The target is 5-hydroxyisourate hydrolase from Saccharomycetales.

Target sequence: MSRDYITCHILDTVTGLPAPKVRVELSRLQNGEEIPIATGHTDNDGRISNWESARVTSVIPGAHKIKFETGPYLSSKTKGEVFFPVVEVVFVVSDPPQAHYHIPLLLSNYSYSTYRGS

Starting minibinder sequence: SMTPREIIKKELREAIALVEKRYKGEYGKKAIAVLKFMLESIDPDSAPPDLEQYRRLIQEALDMAKKD

Folding the sequences together gives this model.
Amino acid sequence: MSRDYITCHILDTVTGLPAPKVRVELSRLQNGEEIPIATGHTDNDGRISNWESARVTSVIPGAHKIKFETGPYLSSKTKGEVFFPVVEVVFVVSDPPQAHYHIPLLLSNYSYSTYRGS
Amino acid sequence: SMTPREIIKKELREAIALVEKRYKGEYGKKAIAVLKFMLESIDPDSAPPDLEQYRRLIQEALDMAKKD
């Protein structure tokens, strides 16, 4: 089965292991509104390749947001201390769109980074 | 000649091999995880990689490994 048009992946850089079972929301930002597209949970490899609430097989150019609900994951590892209960990444789908978009997250307790997946 | 994607894949594999050989402790293992994370996420349907950005990310992983 092919992966959806927008995918993501989380690595826990404290453990060197993927971050599984993290809830993630994908939305489009338009005219000051947030329009839901899909939700899912990262798998055992820390990936969302196919969203759970809907398939994402096409995209509309413009601003998008991916919201990683990192709080429960980080809480389970730090005995309740959480600095990043959520990590949100806003990115642009170009006009015309690339054939695929991948949003990686390198997650620590007190820092994170992302980059454009290539 | 090599595409930017081919260049970065090669540099990632070389960095992984270097860390595997020289940095066998906790930080080396974490650096390998980061480098493999980057390598496994490369997709020919996505935008071509920015070489400067990837080289910076690779250097950060190598710097992490040196803590061993």
């Amino acid at each position: 089965m092919s992966r959806d048009y927008i995918t993501c992946h989380i690595l826990d850089t404290v453990t060197g292991l993927p971050a599984p079972k993290v809830r993630v929301e994908l939305s489009r930002l338009q005219n000051g509104e947030e329009i839901p597209i899909a939700t899912g949970h990262t798998d055992n490899d820390g990936r969302i390749s196919n969203w759970e609430s809907a398939r994402v097989t096409s995209v509309i150019p413009g601003a998008h947001k991916i919201k990683f609900e990192t709080g429960p994951y980080l809480s389970s590892k730090t005995k309740g201390e959480v600095f990043f209960p959520v990590v949100e990444v806003v990115f642009v789908v170009s006009d015309p769109p690339q054939a695929h978009y991948h949003i990686p997250l390198l997650l620590s307790n007190y820092s994170y980074s992302t980059y454009r997946g290539s | 000649s090599m595409t930017p994607r081919e260049i970065i894949k090669k540099e990632l594999r070389e960095a992984i091999a270097l860390v595997e050989k020289r940095y066998k402790g906790e930080y080396g293992k974490k650096a390998i995880a980061v480098l493999k994370f980057m390598l496994e996420s490369i997709d020919p349907d996505s935008a071509p990689p920015d070489l400067e950005q990837y080289r910076r990310l690779i250097q950060e992983a190598l710097d992490m490994a040196k803590k061993d």

All structures and outcomes here were inferred from a computational model, and none was measured.

The first trial, R5G+E40R, sent computed binding sharply down. Binder Arg5 had only grazed target Ser118, and glycine made no lasting contact. On the binder's second helix, Arg40 gained a backbone hydrogen bond to target Arg47 but put a positive charge beside it, where glutamate had been negative. Repulsion may have contributed, as may a first helix loosened by glycine. The starting design remained the baseline.

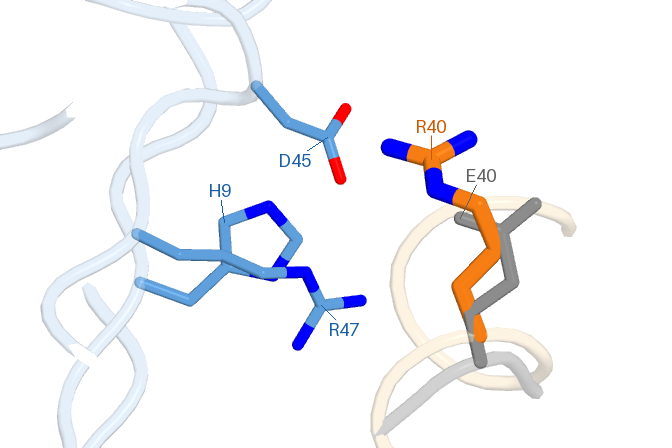
E40R near target His9, Asp45 and Arg47, with the old side chain gray, the new one orange and target residues blue. In every panel, a dashed line is a polar contact in that particular model; the text goes by what most predictions agree on, which may be fewer bonds.

V34I+S41D, the second trial, was computed to be favorable. Binder Val34 had rested on target Leu11, and the larger isoleucine also reached Thr13 and Leu106. Binder Ser41 had hydrogen-bonded to target His102, whereas aspartate lay against both His9 and His102, hydrogen-bonded to each and formed a salt bridge with Arg47. A short carboxylate seemed well suited to this polar cluster, although its effect could not be separated from the added packing. Both replacements entered the baseline.

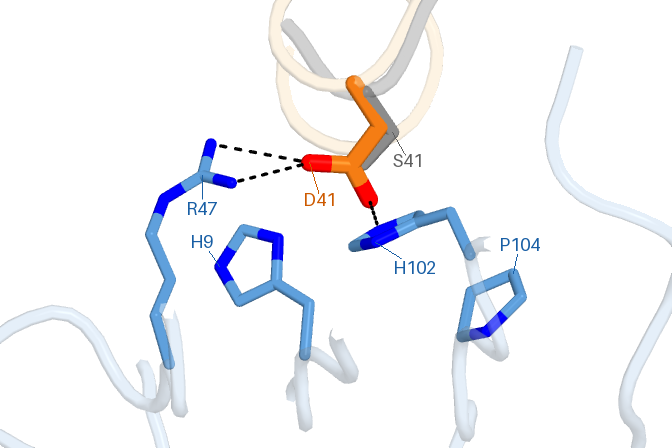
S41D with target His9, Arg47, His102 and Pro104.

With F37L+D41N in the third trial, computed binding fell steeply. The binder could not be placed reliably, so only the old contacts offered clues. Its Phe37 had covered target His9, Ile10, Leu11, Pro104 and Leu106. Leucine presumably offered these strand residues less surface, while neutral asparagine could not keep the salt bridge to target Arg47.

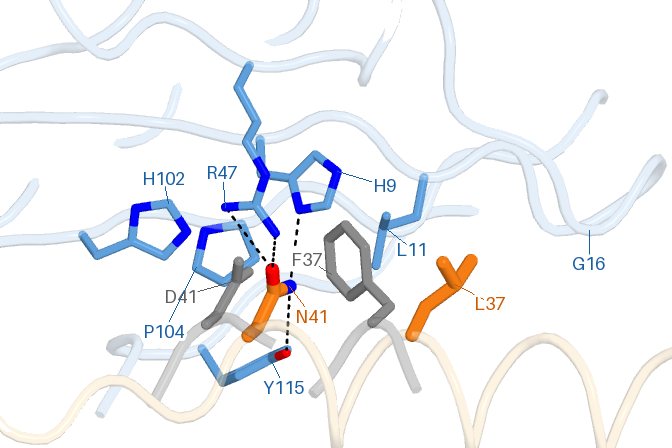
F37L+D41N amid target His9, Leu11, Arg47, His102 and Pro104.

In the fourth trial, K30I+A47T, computed binding went up. Binder position 30 traded lysine's hydrogen bond to the backbone of target Val14 for isoleucine packing against Thr15. In the binder's loop, Thr47 kept alanine's contacts with target Arg116 and Ser118, packed against Gln98 instead of hydrogen-bonding to it, and engaged the His100 backbone through both its own backbone and its hydroxyl. Nearby, binder Asp45 lost its bond to target His100 and exchanged its Arg3 salt bridge for a backbone hydrogen bond. The benefit could have come from the rearranged loop, the helix packing or both, and the pair was carried forward into the baseline.

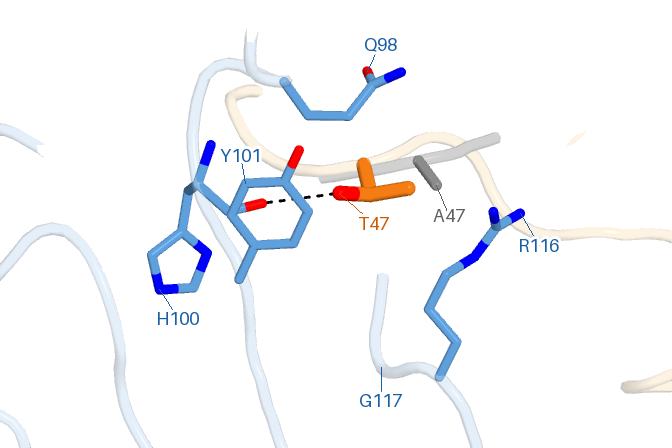
A47T beside target Gln98, His100, Tyr101 and Arg116.

The fifth trial, F37K+T47I, was computed to be strongly unfavorable. No dependable arrangement of the complex emerged. Lysine would have brought a charge to the largely nonpolar patch around target Leu11 and Leu106, and isoleucine lacked the hydroxyl with which binder Thr47 had held the target's His100 backbone.

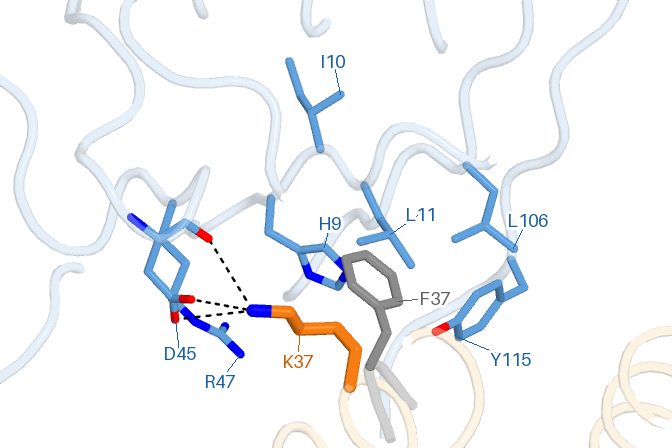
F37K with target His9, Ile10, Leu11 and Leu106.

P49V+Q53D left computed binding essentially unchanged in the sixth trial. Binder Pro49 had leaned on target Ser118, which valine only brushed, and binder position 53 stayed at the fringe of target Tyr115. Binder Thr47 shifted a hydrogen bond from the backbone of target His100 to that of Gly117 and picked up Tyr101. These small gains and losses may have cancelled, and the baseline was retained.

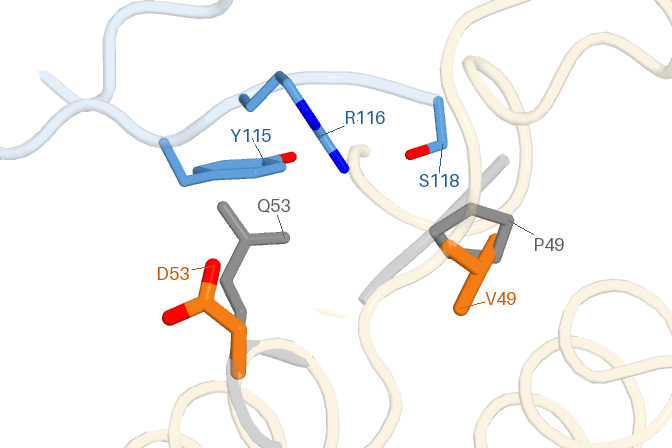
P49V+Q53D near target Tyr115, Arg116 and Ser118.

Computed binding dropped a long way in the seventh trial, I34V+E40P. Binder Val34 still met target Leu11, with Leu106 taking the place of Thr13, and position 40 made little contact before or after. Its neighbor Asp41, however, lost its hold on target His9 and Arg47 and paired with Arg3. Proline cannot donate a helical hydrogen bond, so it plausibly distorted the end of the second helix and redirected the aspartate.

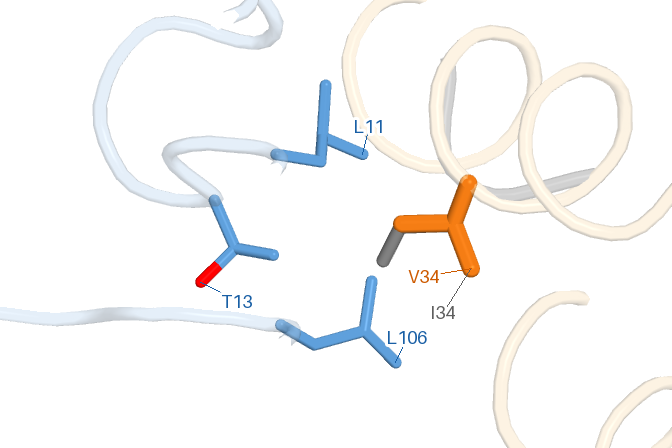
I34V against target Leu11, Thr13 and Leu106.

The eighth trial combined A33E+F37Y and was computed to be highly unfavorable. Binder Tyr37 preserved the phenylalanine's packing and added hydrogen bonds to the backbones of target His9 and Leu105, while binder Glu33 sat on target Gly16 as alanine had. Elsewhere, binder Ile30 left target Thr15, and binder Thr47 lost its backbone pairing with target His100. Burying a hydroxyl or crowding Gly16 with a charged group may have cost more than the new bonds returned.

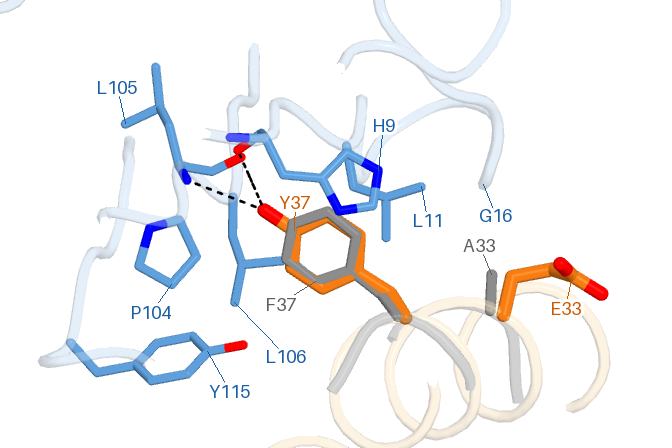
A33E+F37Y with target His9, Leu11, Gly16, Leu105 and Leu106.

F37V+Y54W, in the ninth trial, took computed binding far down and left the binder's placement uncertain. Valine was probably too short to span the patch that binder Phe37 had covered. On the third helix, binder Tyr54 had packed against target Tyr115 and Ser118 and hydrogen-bonded to the Ser118 backbone, an arrangement that the bulkier tryptophan might not have reproduced.

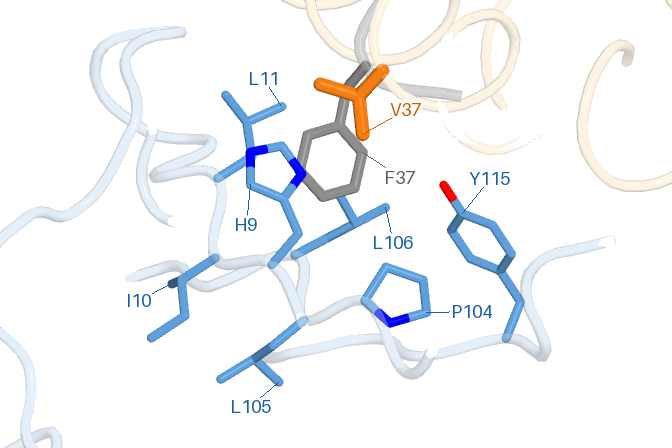
F37V with target His9, Ile10, Leu11, Pro104 and Leu106.

The tenth trial, Q53M+Y54S, produced a large fall in computed binding. Binder Met53 settled against target Tyr115, which glutamine had scarcely reached, but binder Ser54 made no persistent contact. Binder Met38 also came away from Tyr115. The new methionine apparently could not make up for a missing aromatic ring beside the target's terminal loop.

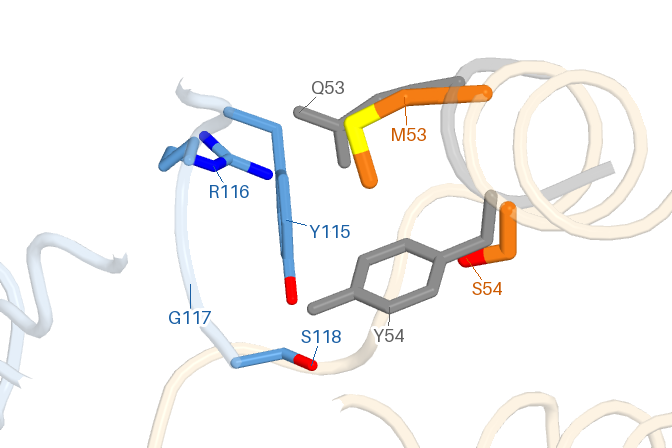
Q53M+Y54S beside target Tyr115, Arg116, Gly117 and Ser118.

For S46E+T47S, the eleventh trial, the computed effect was about neutral. Binder Glu46 kept a hydrogen bond to target His100, as serine had, and added a salt bridge with Arg3 and a bond to the His102 backbone. Binder Ser47 retained target Arg116 and Ser118 but gave up threonine's contacts with Gln98 and His100. One position may have compensated for the other, and neither replacement was adopted.

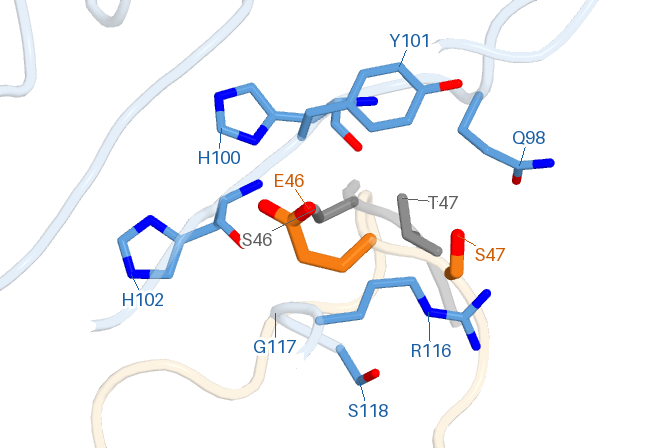
S46E+T47S among target Gln98, His100, His102, Arg116 and Ser118.

I34T+F37L was computed to be markedly unfavorable in the twelfth trial. Binder Leu37 reached target His9 and Leu11 but, unlike phenylalanine, missed Ile10, Pro104 and Leu106. The more polar binder Thr34 touched target Leu106 in place of Leu11 and Thr13. Thinner hydrophobic coverage was the likely cause, and a new salt bridge from binder Glu40 to target Arg47 did not rescue the design.

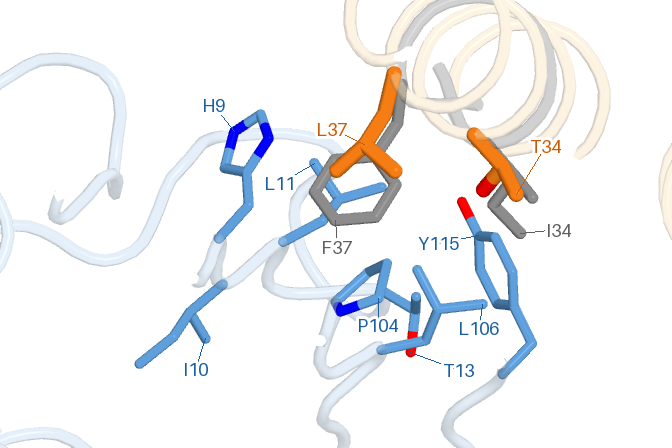
I34T+F37L with target His9, Leu11, Thr13, Pro104 and Leu106.

In the thirteenth trial, D41E+I42K, computed binding went down substantially. Binder Glu41 kept aspartate's charge and still lay against target His102, but it lost His9 and Arg47 and turned its hydrogen bonds toward Tyr115 and Ser118. This suggested that side-chain length mattered as well as charge. Binder position 42 only skimmed target Ser118 in either form, though a cost from lysine could not be excluded.

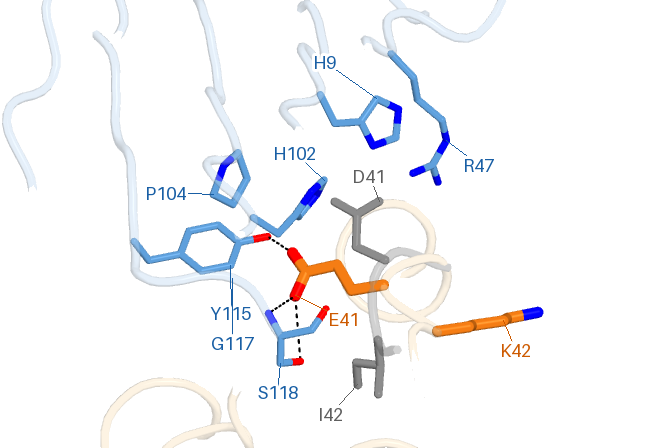
D41E+I42K near target His9, Arg47, His102, Tyr115 and Ser118.

The fourteenth trial, I42V+Y54Q, was computed to be very unfavorable. Binder Val42 remained as peripheral as isoleucine. Binder Gln54 made only glancing contact with target Tyr115, Arg116 and Ser118, losing tyrosine's packing and hydrogen bond, and binder Met38 again parted from Tyr115. A flexible amide seemed a poor substitute for the ring.

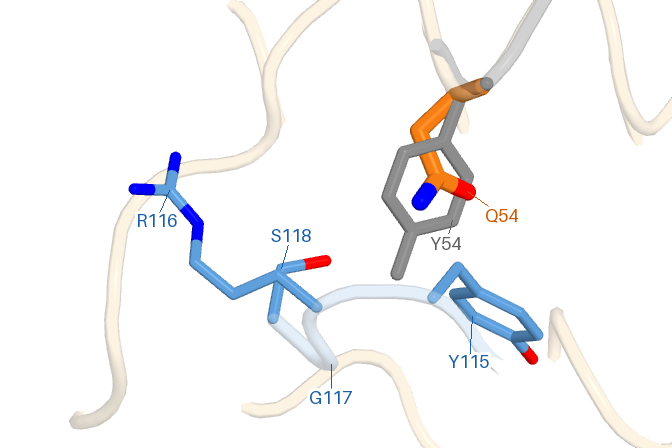
Y54Q with target Tyr115, Arg116, Gly117 and Ser118.

Q53H+Y54W lowered computed binding greatly in the fifteenth trial. Binder His53, like glutamine, hardly engaged the target. Binder Trp54 lay against target Tyr115, Gly117 and Ser118 but lacked tyrosine's bond to the Ser118 backbone. Binder Asp43 and Ser46 also lost bonds to the backbones of target Ser118 and His100, respectively, so the larger ring may have displaced the loop.

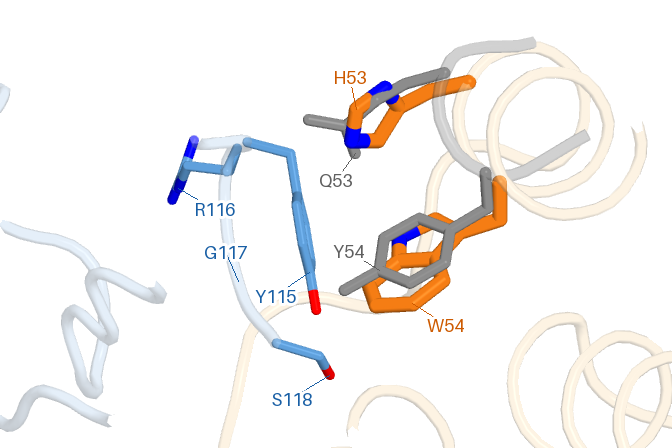
Q53H+Y54W beside target Tyr115, Arg116, Gly117 and Ser118.

With A33Q+E40P in the sixteenth trial, computed binding was far below the baseline. Binder Gln33 kept alanine's contact with target Gly16, and binder position 40 stayed marginal. As in the seventh trial, binder Asp41 left target His9 and paired with Arg3. The recurrence pointed to a backbone disturbance from proline, although that replacement was never tested alone.

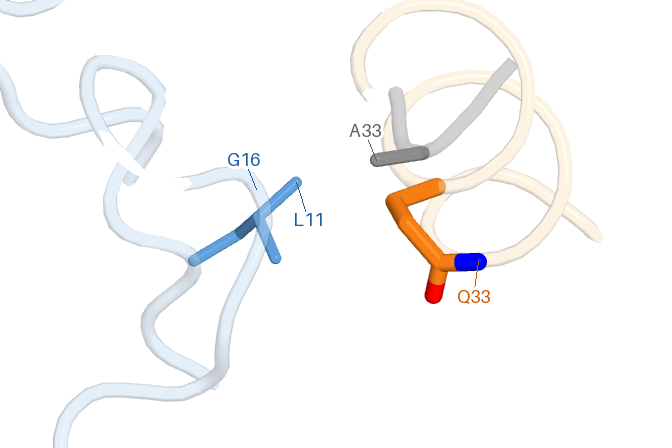
A33Q near target Leu11 and Gly16.

The best design overall was the baseline set in the fourth trial, carrying K30I+V34I+S41D+A47T. Its computed binding was far above that of the start, and its interface was predicted with confidence.

Final sequence: SMTPREIIKKELREAIALVEKRYKGEYGKIAIAILKFMLEDIDPDSTPPDLEQYRRLIQEALDMAKKD

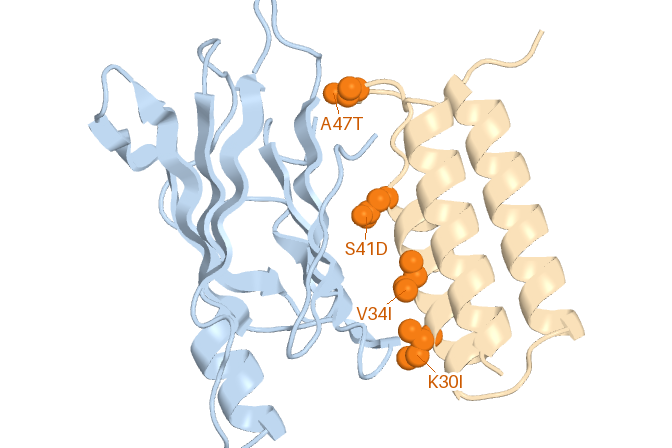
The whole final complex, with the target pale blue, the binder pale orange and side chains that differ from the start as orange spheres.

Against this target, the predictions favored a binder helix with a nonpolar face: Phe37 on the strand patch around target Leu11, Pro104 and Leu106, Ile34 on target Leu11 and Thr13, Ile30 on target Thr15, and a small Ala33 over target Gly16. At the end of that face they favored a short acid, binder Asp41, among target His9, His102 and Arg47. The preferred binder loop held the target's His100 backbone through Ser46 and Thr47, and paired Asp43 with target Arg3. Binder Tyr54 supplied both a ring and a hydroxyl at target Tyr115 and Ser118, with binder Met38 and Leu57 also against Tyr115. The paired replacements at binder positions 46 and 47, and at 49 and 53, were tolerated without gain.

The predictions disfavored every design that replaced binder Phe37 or Tyr54, even with another aromatic residue, as well as those that lengthened or neutralized Asp41, enlarged Ala33, or put proline or arginine at position 40. Because all replacements came in pairs, the evidence was strongest for keeping Phe37 and Tyr54, where losses recurred across different side chains and partners.